# Fitting an antibody Fv to a Bacteroidota RNA-binding protein

The binder covers a mostly helical surface of an RNA-binding protein from Bacteroidota, where nonpolar side chains lie among glutamates, an arginine and a lysine. All structures and binding outcomes here are computed predictions, not measurements.

Target: MKHDRTQSLREAIGKYLKEEKLERKLNEHKLIGMWQELMGPTIASRTAQMFIKKKTLYVNMNSAPLKQELNMSKAKVLKLIHKKVGVDIIDDVKFL

Starting Fv: VH: QVQLQESGAELVRPGASVKLSCKASGYSSLLAVFNWVKQRPGQGLEWIGNIFVVESSVNYNQKFKDKATLTVDKSSNTAYIQLSSPTSEDSAVYYCTRTSFTLDYWGQGTTLTVSA VL: DIQLTQSPALMSASPGEKVTMTCSASSSVNYMYWYQQKPRSSPKPWIYLTSNLYSGVPARFSGSGSGTSYSLTISSMEAEDAATYYCQQVYNYPATFGGGTKLELK

In silico complex, binder last:
């Protein structure tokens, strides 16, 4: 989407958007690392994508039986996450 | 605590198929992976393969693909390895391991002896 | 297949000496796992994710490394540390082990 604004304002907005996008990518890499440490390499290898939205960690699984079992184990997974990163960042987990 | 109970020592003739078992007790999660590891006398460790319980999906070391068959019985939380057409090269200790998340448990090993 | 080369194959150390052994991978991996094995016993999980000690492992042990080069260090050798140590990668299948480093008490 093009922004038709003064040069100074357009540069500030573009820089802010780049920094937010880069920060989101850095958080995604931290989440992937955390996920491997908590869940081990086998479950991590079935994980396609992770992101946080409104304090919910969404985890896209490419294994239907694994997704079903993890959804039944949410409380245990959430406890592991809270031990690693505390309770303020994530208060739910959903497996897609 | 997870405990692994591997089947007892086996003495078999060449060519007589053998099936070893590994029962995990005290934990019923389907999120576990069973691995099998071979160690010949005085030798190092060889990874044979694993089975991811919830998927029943198996990964084999290509070296063992025509030798070993891995299965799991989810209801009894028991993993199996079947060795086809055993030869003296199959004489070894076979370890069962079970990983869940980052936890790693090893069984005591099953000694297989293949003799004429 | 990712080959793991452990060096040295055999070493000895006196009580109190610092011990360092290495595990070199034929291509880059993300983490290294270490096992201790004593005669007539099953291997014991020792270090996971390169640097984390399993419960019950003495604090004198440490692990480090990245990419293709990993090490296990004992800050001060004790008699009970005499054993064979194996590294393992689980980054790519087959989940290969190194050939082992036998550590003897001098």
């Amino acid at each position: 989407m093009k922004h038709d604004r003064t040069q100074s304002l357009r540069e500030a907005i573009g820089k802010y958007l780049k920094e937010e996008k880069l920060e989101r990518k850095l958080n995604e890499h931290k989440l992937i690392g955390m996920w491997q440490e908590l869940m081990g390499p086998t479950i991590a290898s079935r994980t396609a994508q992770m992101f946080i939205k409104k304090k919910t960690l969404y985890v896209n699984m490419n294994s239907a039986p694994l997704k079903q079992e993890l959804n039944m184990s949410k409380a245990k997974v959430l406890k592991l996450i809270h031990k690693k990163v505390g309770v303020d960042i994530i208060d739910d987990v959903k497996f897609l | 605590q997870v405990q692994l109970q591997e089947s007892g020592a086996e003495l078999v003739r060449p060519g007589a198929s053998v099936k070893l078992s590994c029962k995990a007790s005290g934990y019923s999660s389907l999120l576990a992976v069973f691995n099998w590891v071979k160690q010949r006398p005085g030798q190092g460790l060889e990874w044979i393969g694993n089975i991811f319980v919830v998927e029943s999906s198996v990964n084999y070391n290509q070296k063992f693909k025509d030798k070993a068959t891995l299965t799991v019985d989810k209801s009894s939380n028991t993993a199996y390895i079947q060795l086809s057409s055993p030869t003296s090269e199959d004489s070894a200790v076979y370890y069962c391991t079970r990983t869940s998340f980052t936890l790693d448990y090893w069984g005591q090993g099953t000694t297989l002896t293949v003799s004429a | 297949d990712i080959q793991l080369t452990q060096s040295p194959a055999l070493m000895s150390a006196s009580p109190g000496e610092k011990v360092t052994m290495t595990c070199s991978a034929s291509s880059s991996v993300n983490y290294m796992y270490w096992y201790q094995q004593k005669p007539r016993s099953s291997p014991k999980p020792w270090i996971y994710l390169t640097s984390n000690l399993y419960s019950g492992v003495p604090a004198r042990f440490s692990g480090s490394g990245s990419g293709t080069s990993y090490s296990l260090t004992i800050s001060s050798m004790e008699a009970e540390d005499a054993a064979t140590y194996y590294c393992q990668q689980v980054y790519n299948y087959p989940a290969t082990f190194g050939g082992g480093t036998k550590l003897e008490l001098k």

Numbering is sequential along each chain, rather than by an antibody scheme. Binder residues are marked VH (heavy) or VL (light).

Initially, VH L31, F52, V54 and F101 rest against a largely nonpolar set of target residues, including M39, I43, P65, L66 and L70. VH E55 and S57 engage target R46, while VL L49 and V90 meet target E37 and P41, respectively.

## 1. VH L31F/F101L

VH L31F/F101L likely gives a far poorer binder than the parent sequence, meaning the best design so far. VH L31 normally touches target I43, E69 and L70, and VH F101 touches target M39, I43 and K76. The variant cannot be placed reliably. Both sites stay hydrophobic, so shape probably matters at one or both.

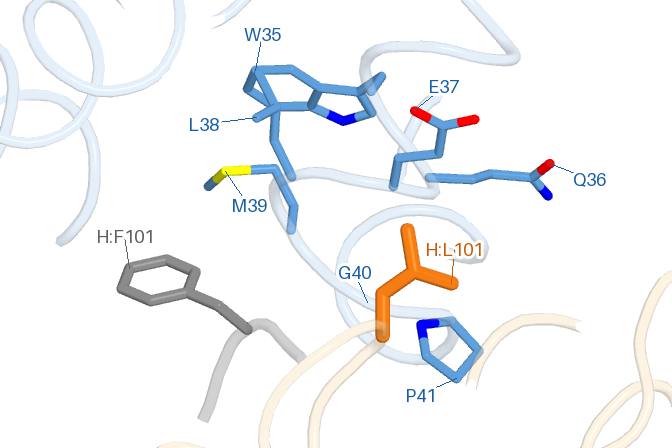
VH F101L overlaid on the parent pose near target W35 to P41, with the old side chain gray, the new orange and the target blue. Dashes in these pictures mark polar contacts in a single prediction; the text follows the consensus of the predictions, so the two can differ.

## 2. VH S28T/VL V90I

All told, the VH S28T/VL V90I variant is predicted to bind more strongly, and it becomes the parent sequence. Neither side chain at VH 28 makes steady target contact, while VL 90 stays against target P41. Isoleucine's extra carbon may cover that ring better, but neither replacement can be credited alone.

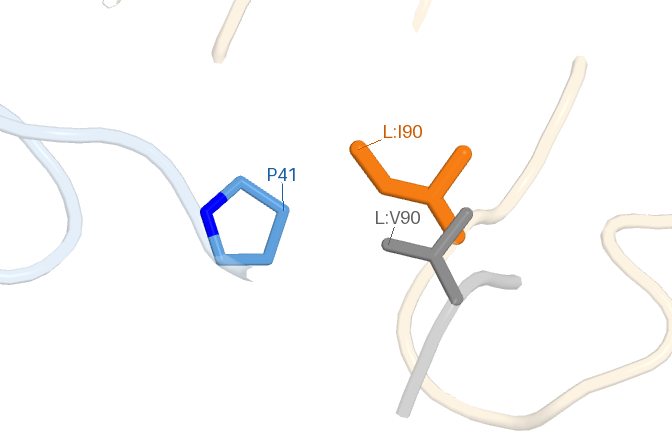
VL V90I beside target P41.

## 3. VH D104P

Relative to the parent sequence, VH D104P strengthens the predicted interaction and is carried forward. Neither residue at this CDR-H3 position holds a target contact, but VH F101 regains its packing against target I43. Proline restricts the backbone and removes a charge, either of which might settle the loop.

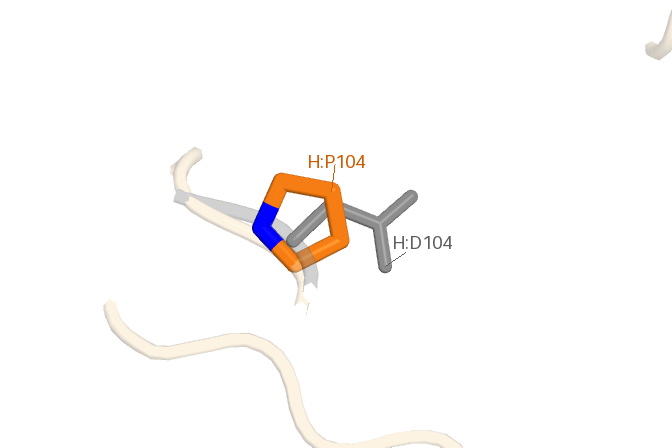
VH D104P, with no target residue close enough to show.

## 4. VH L31F/V54F

With VH L31F/V54F, binding is likely far poorer. In the parent sequence, VH L31 meets target E69 and L70, and VH V54 meets target P65 and L66. No dependable binding arrangement emerges afterward, perhaps because one or both rings crowd sites suited to smaller side chains.

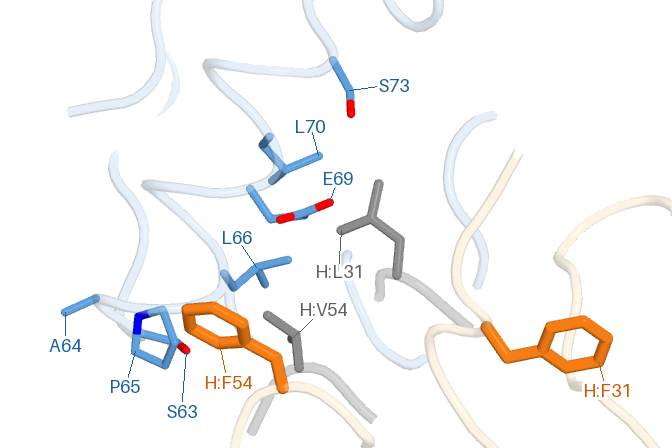
VH L31F/V54F overlaid on the parent pose near target P65, L66, E69 and L70.

## 5. VL N92S

The VL N92S variant is expected to bind about as well as the parent sequence, which stays unchanged. Neither polar side chain steadily touches the target, consistent with a minor role for this CDR-L3 position.

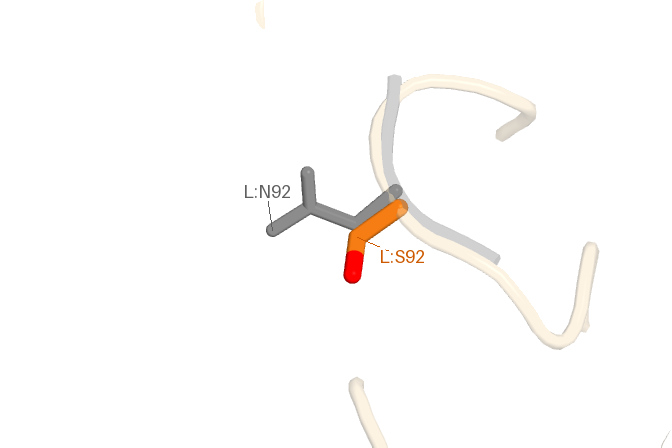
VL N92S, with no target residue within drawing range.

## 6. VH V54F/VL L49Y

VH V54F/VL L49Y makes the modeled interaction far weaker. The valine lies against target P65 and L66 and the leucine against target E37, but with aromatics there, the binder's placement is uncertain. Both variants containing VH V54F fare badly, suggesting limited room, though neither isolates it.

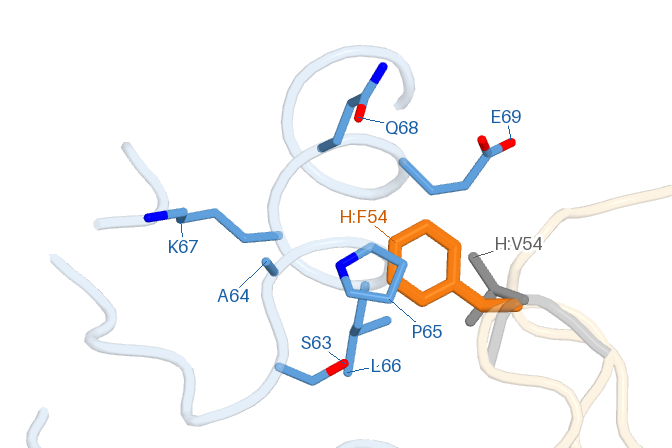
VH V54F overlaid on the parent pose near target P65, L66 and E69.

## 7. VH E55Q

VH E55Q likely yields a far poorer binder. The glutamate forms a salt bridge with target R46 and a hydrogen bond with target S63, whereas the variant has no trustworthy pose. Glutamine keeps roughly the same size and can still hydrogen-bond, so the lost negative charge is the probable cause.

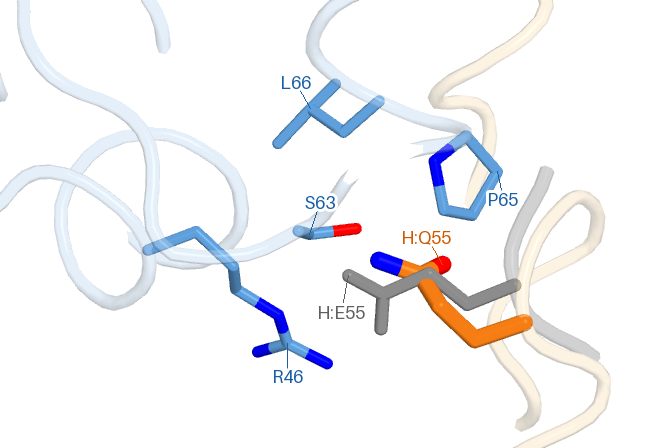
VH E55Q overlaid on the parent pose near target R46 and S63.

## 8. VH L31N/V33Q

Overall, the VH L31N/V33Q variant is predicted to bind far more weakly. VH L31 ordinarily contacts target E69 and L70, and VH V33 contacts target T42. The new contacts cannot be assigned, but burying amides without hydrogen-bond partners is costly and could explain the loss.

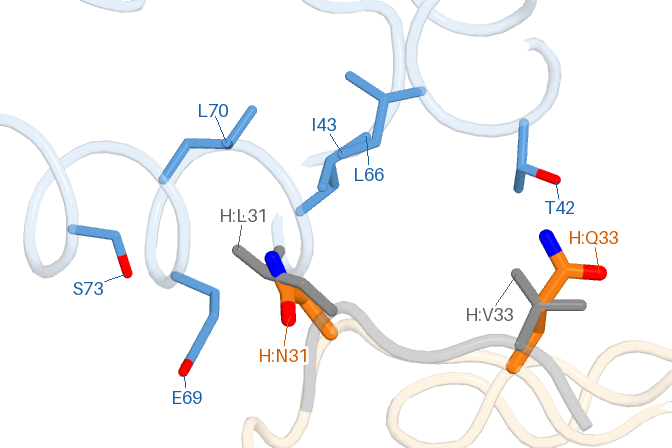
VH L31N/V33Q overlaid on the parent pose near target T42, E69 and L70.

## 9. VL M32I

VL M32I leaves the predicted interaction about the same and is not kept. Neither side chain steadily contacts the target. Elsewhere, VL Y91 gains packing and a hydrogen bond from its backbone to target Q36, and VL Y93 hydrogen-bonds to target T42. Added contacts need not improve a design.

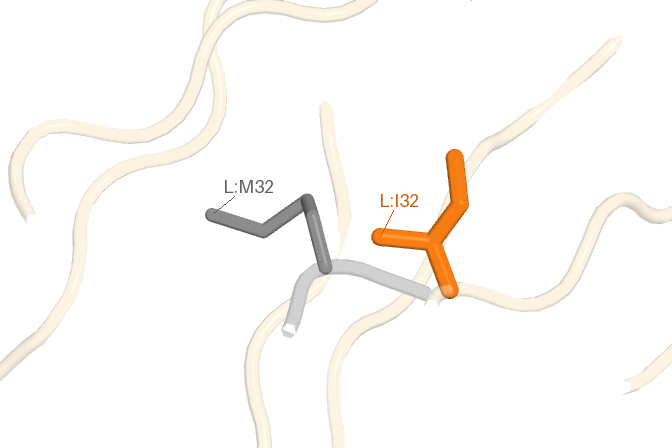
VL M32I, with no target residue near enough to draw.

## 10. VH E55D/T102G

VH E55D/T102G likely makes a far poorer binder, with no reliable placement. Aspartate keeps the charge but may be too short to engage target R46 and S63 as glutamate does. VH T102 only grazes target E37, L38 and G40, yet glycine could loosen CDR-H3. Either replacement may be responsible.

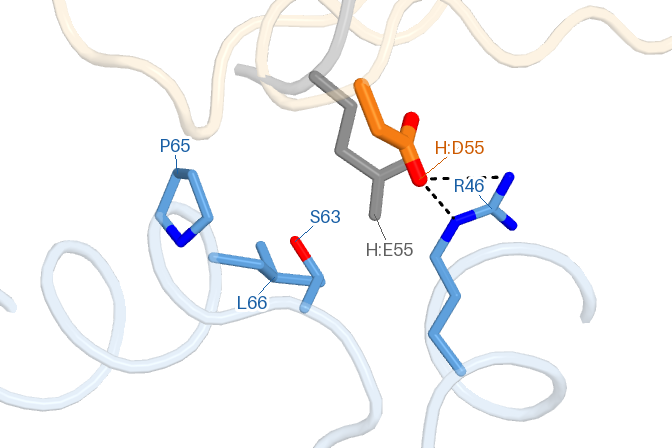
VH E55D beside target R46 and S63.

## 11. VH F101E

The VH F101E variant is expected to bind far more weakly. The phenylalanine sits among target M39, I43, K76 and L80, while the glutamate variant finds no convincing fit. Despite the lysine, this site is mostly nonpolar and probably cannot repay the cost of stripping water from a carboxylate.

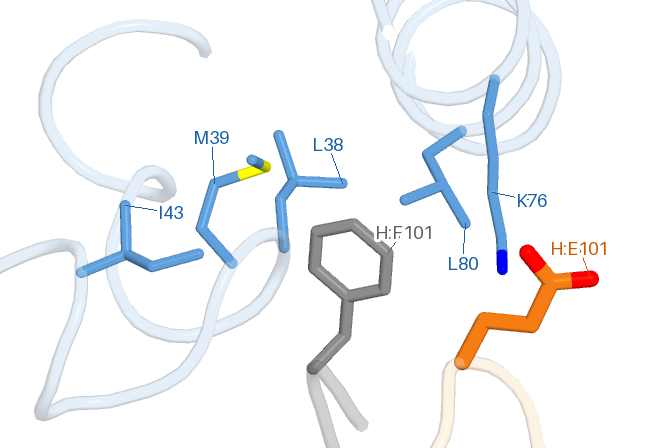
VH F101E overlaid on the parent pose near target M39, I43, K76 and L80.

## 12. VH L31P/V33S

Compared with the parent sequence, VH L31P/V33S greatly weakens the computed interaction and leaves the pose unresolved. Proline may distort CDR-H1 where leucine meets target E69 and L70, and serine offers target T42 less nonpolar surface than valine does. Their effects cannot be separated.

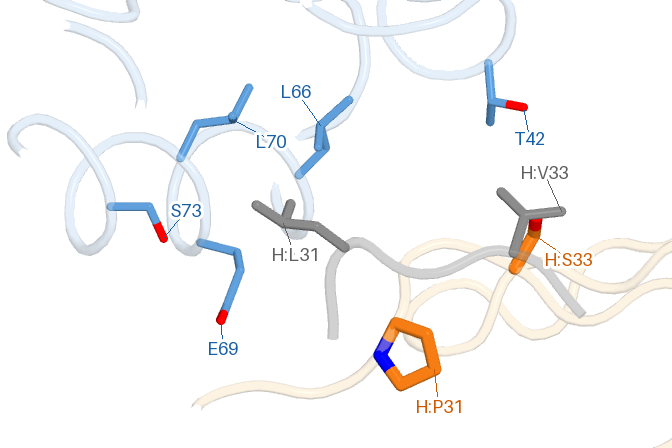
VH L31P/V33S overlaid on the parent pose near target T42, E69 and L70.

## 13. VH F101W

VH F101W likely gives a poorer binder. Tryptophan retains contact with target M39, K76 and L80, adds V77 and loses I43. The setback is smaller than with glutamate, suggesting that aromatic character suits the pocket but the larger ring system fits less well than phenylalanine.

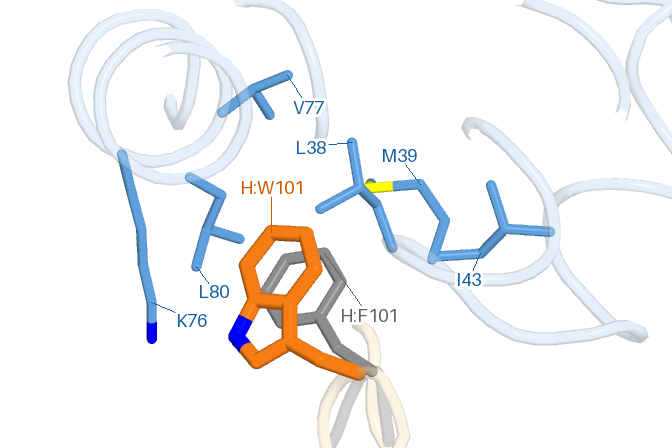
VH F101W among target M39, I43, K76, V77 and L80.

## 14. VH S57R/VL Y31W

All told, VH S57R/VL Y31W is predicted to bind far more weakly, with no clear docking position. The serine hydrogen-bonds to target R46, which an arginine could repel. The tyrosine leans on target E37 and hydrogen-bonds to it, a geometry tryptophan may not reproduce.

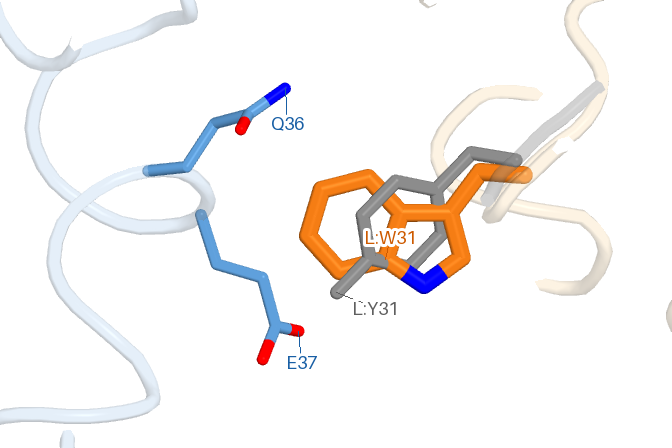
VL Y31W overlaid on the parent pose near target Q36 and E37.

## 15. VH F101N/VL Y31F

VH F101N/VL Y31F makes the modeled interaction far weaker and its geometry uncertain. Asparagine removes the ring lying against target M39, I43, K76 and L80, while VL F31 lacks the hydroxyl that bonds to target E37. Trial 11 makes the ring's loss a plausible cause, though both may contribute.

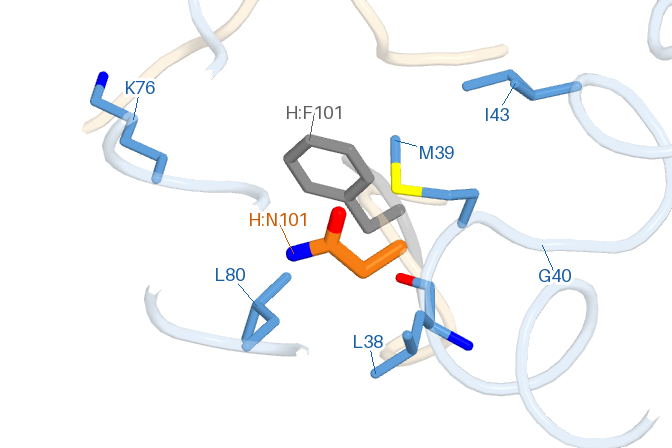
VH F101N near target M39, I43, K76 and L80.

## 16. VL Y93P

VL Y93P likely produces a better binder and is kept. The tyrosine only brushes target T42, and proline makes no steady contact. Nearby, VL Y91 now hydrogen-bonds to the backbone of target Q36 and rests against Q36 and G40. Proline may shape CDR-L3 favorably, but similar contacts bring no gain in trial 9, so contacts alone do not explain this result.

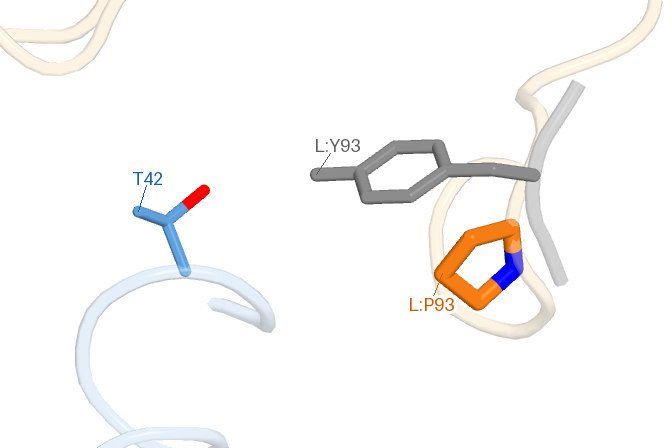
VL Y93P beside target T42.

## What this target wants from a binder

The best design carries VH S28T/D104P and VL V90I/Y93P. It has a confidently modeled interface and is predicted to bind far better than the start.

Final Fv: VH: QVQLQESGAELVRPGASVKLSCKASGYTSLLAVFNWVKQRPGQGLEWIGNIFVVESSVNYNQKFKDKATLTVDKSSNTAYIQLSSPTSEDSAVYYCTRTSFTLPYWGQGTTLTVSA VL: DIQLTQSPALMSASPGEKVTMTCSASSSVNYMYWYQQKPRSSPKPWIYLTSNLYSGVPARFSGSGSGTSYSLTISSMEAEDAATYYCQQIYNPPATFGGGTKLELK

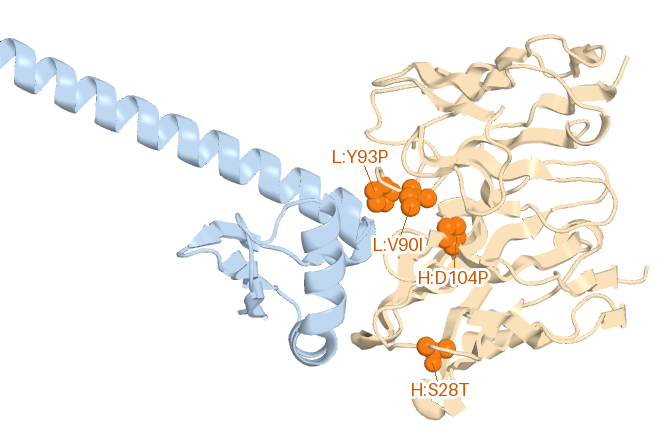
The final complex, with the target pale blue, the binder pale orange and side chains differing from the start as orange spheres.

The predictions most clearly favor phenylalanine at VH 101, against target M39, I43, K76 and L80, and glutamate at VH 55, facing target R46 and S63. Less directly, paired replacements support keeping aliphatic side chains at VH 31, 33 and 54, isoleucine at VL 90, and the hydroxyls of VH S57 and VL Y31. VH F52 and VL Y91 supply further aromatic packing, though neither is tested by replacement.

The models disfavor neutralizing VH E55 and making VH 101 acidic or larger, and they caution against adding bulk or polarity at the aliphatic VH contacts. They favor preserving this core while adjusting its surroundings, notably with proline at VH 104 and VL 93, where no steady target contact is sacrificed.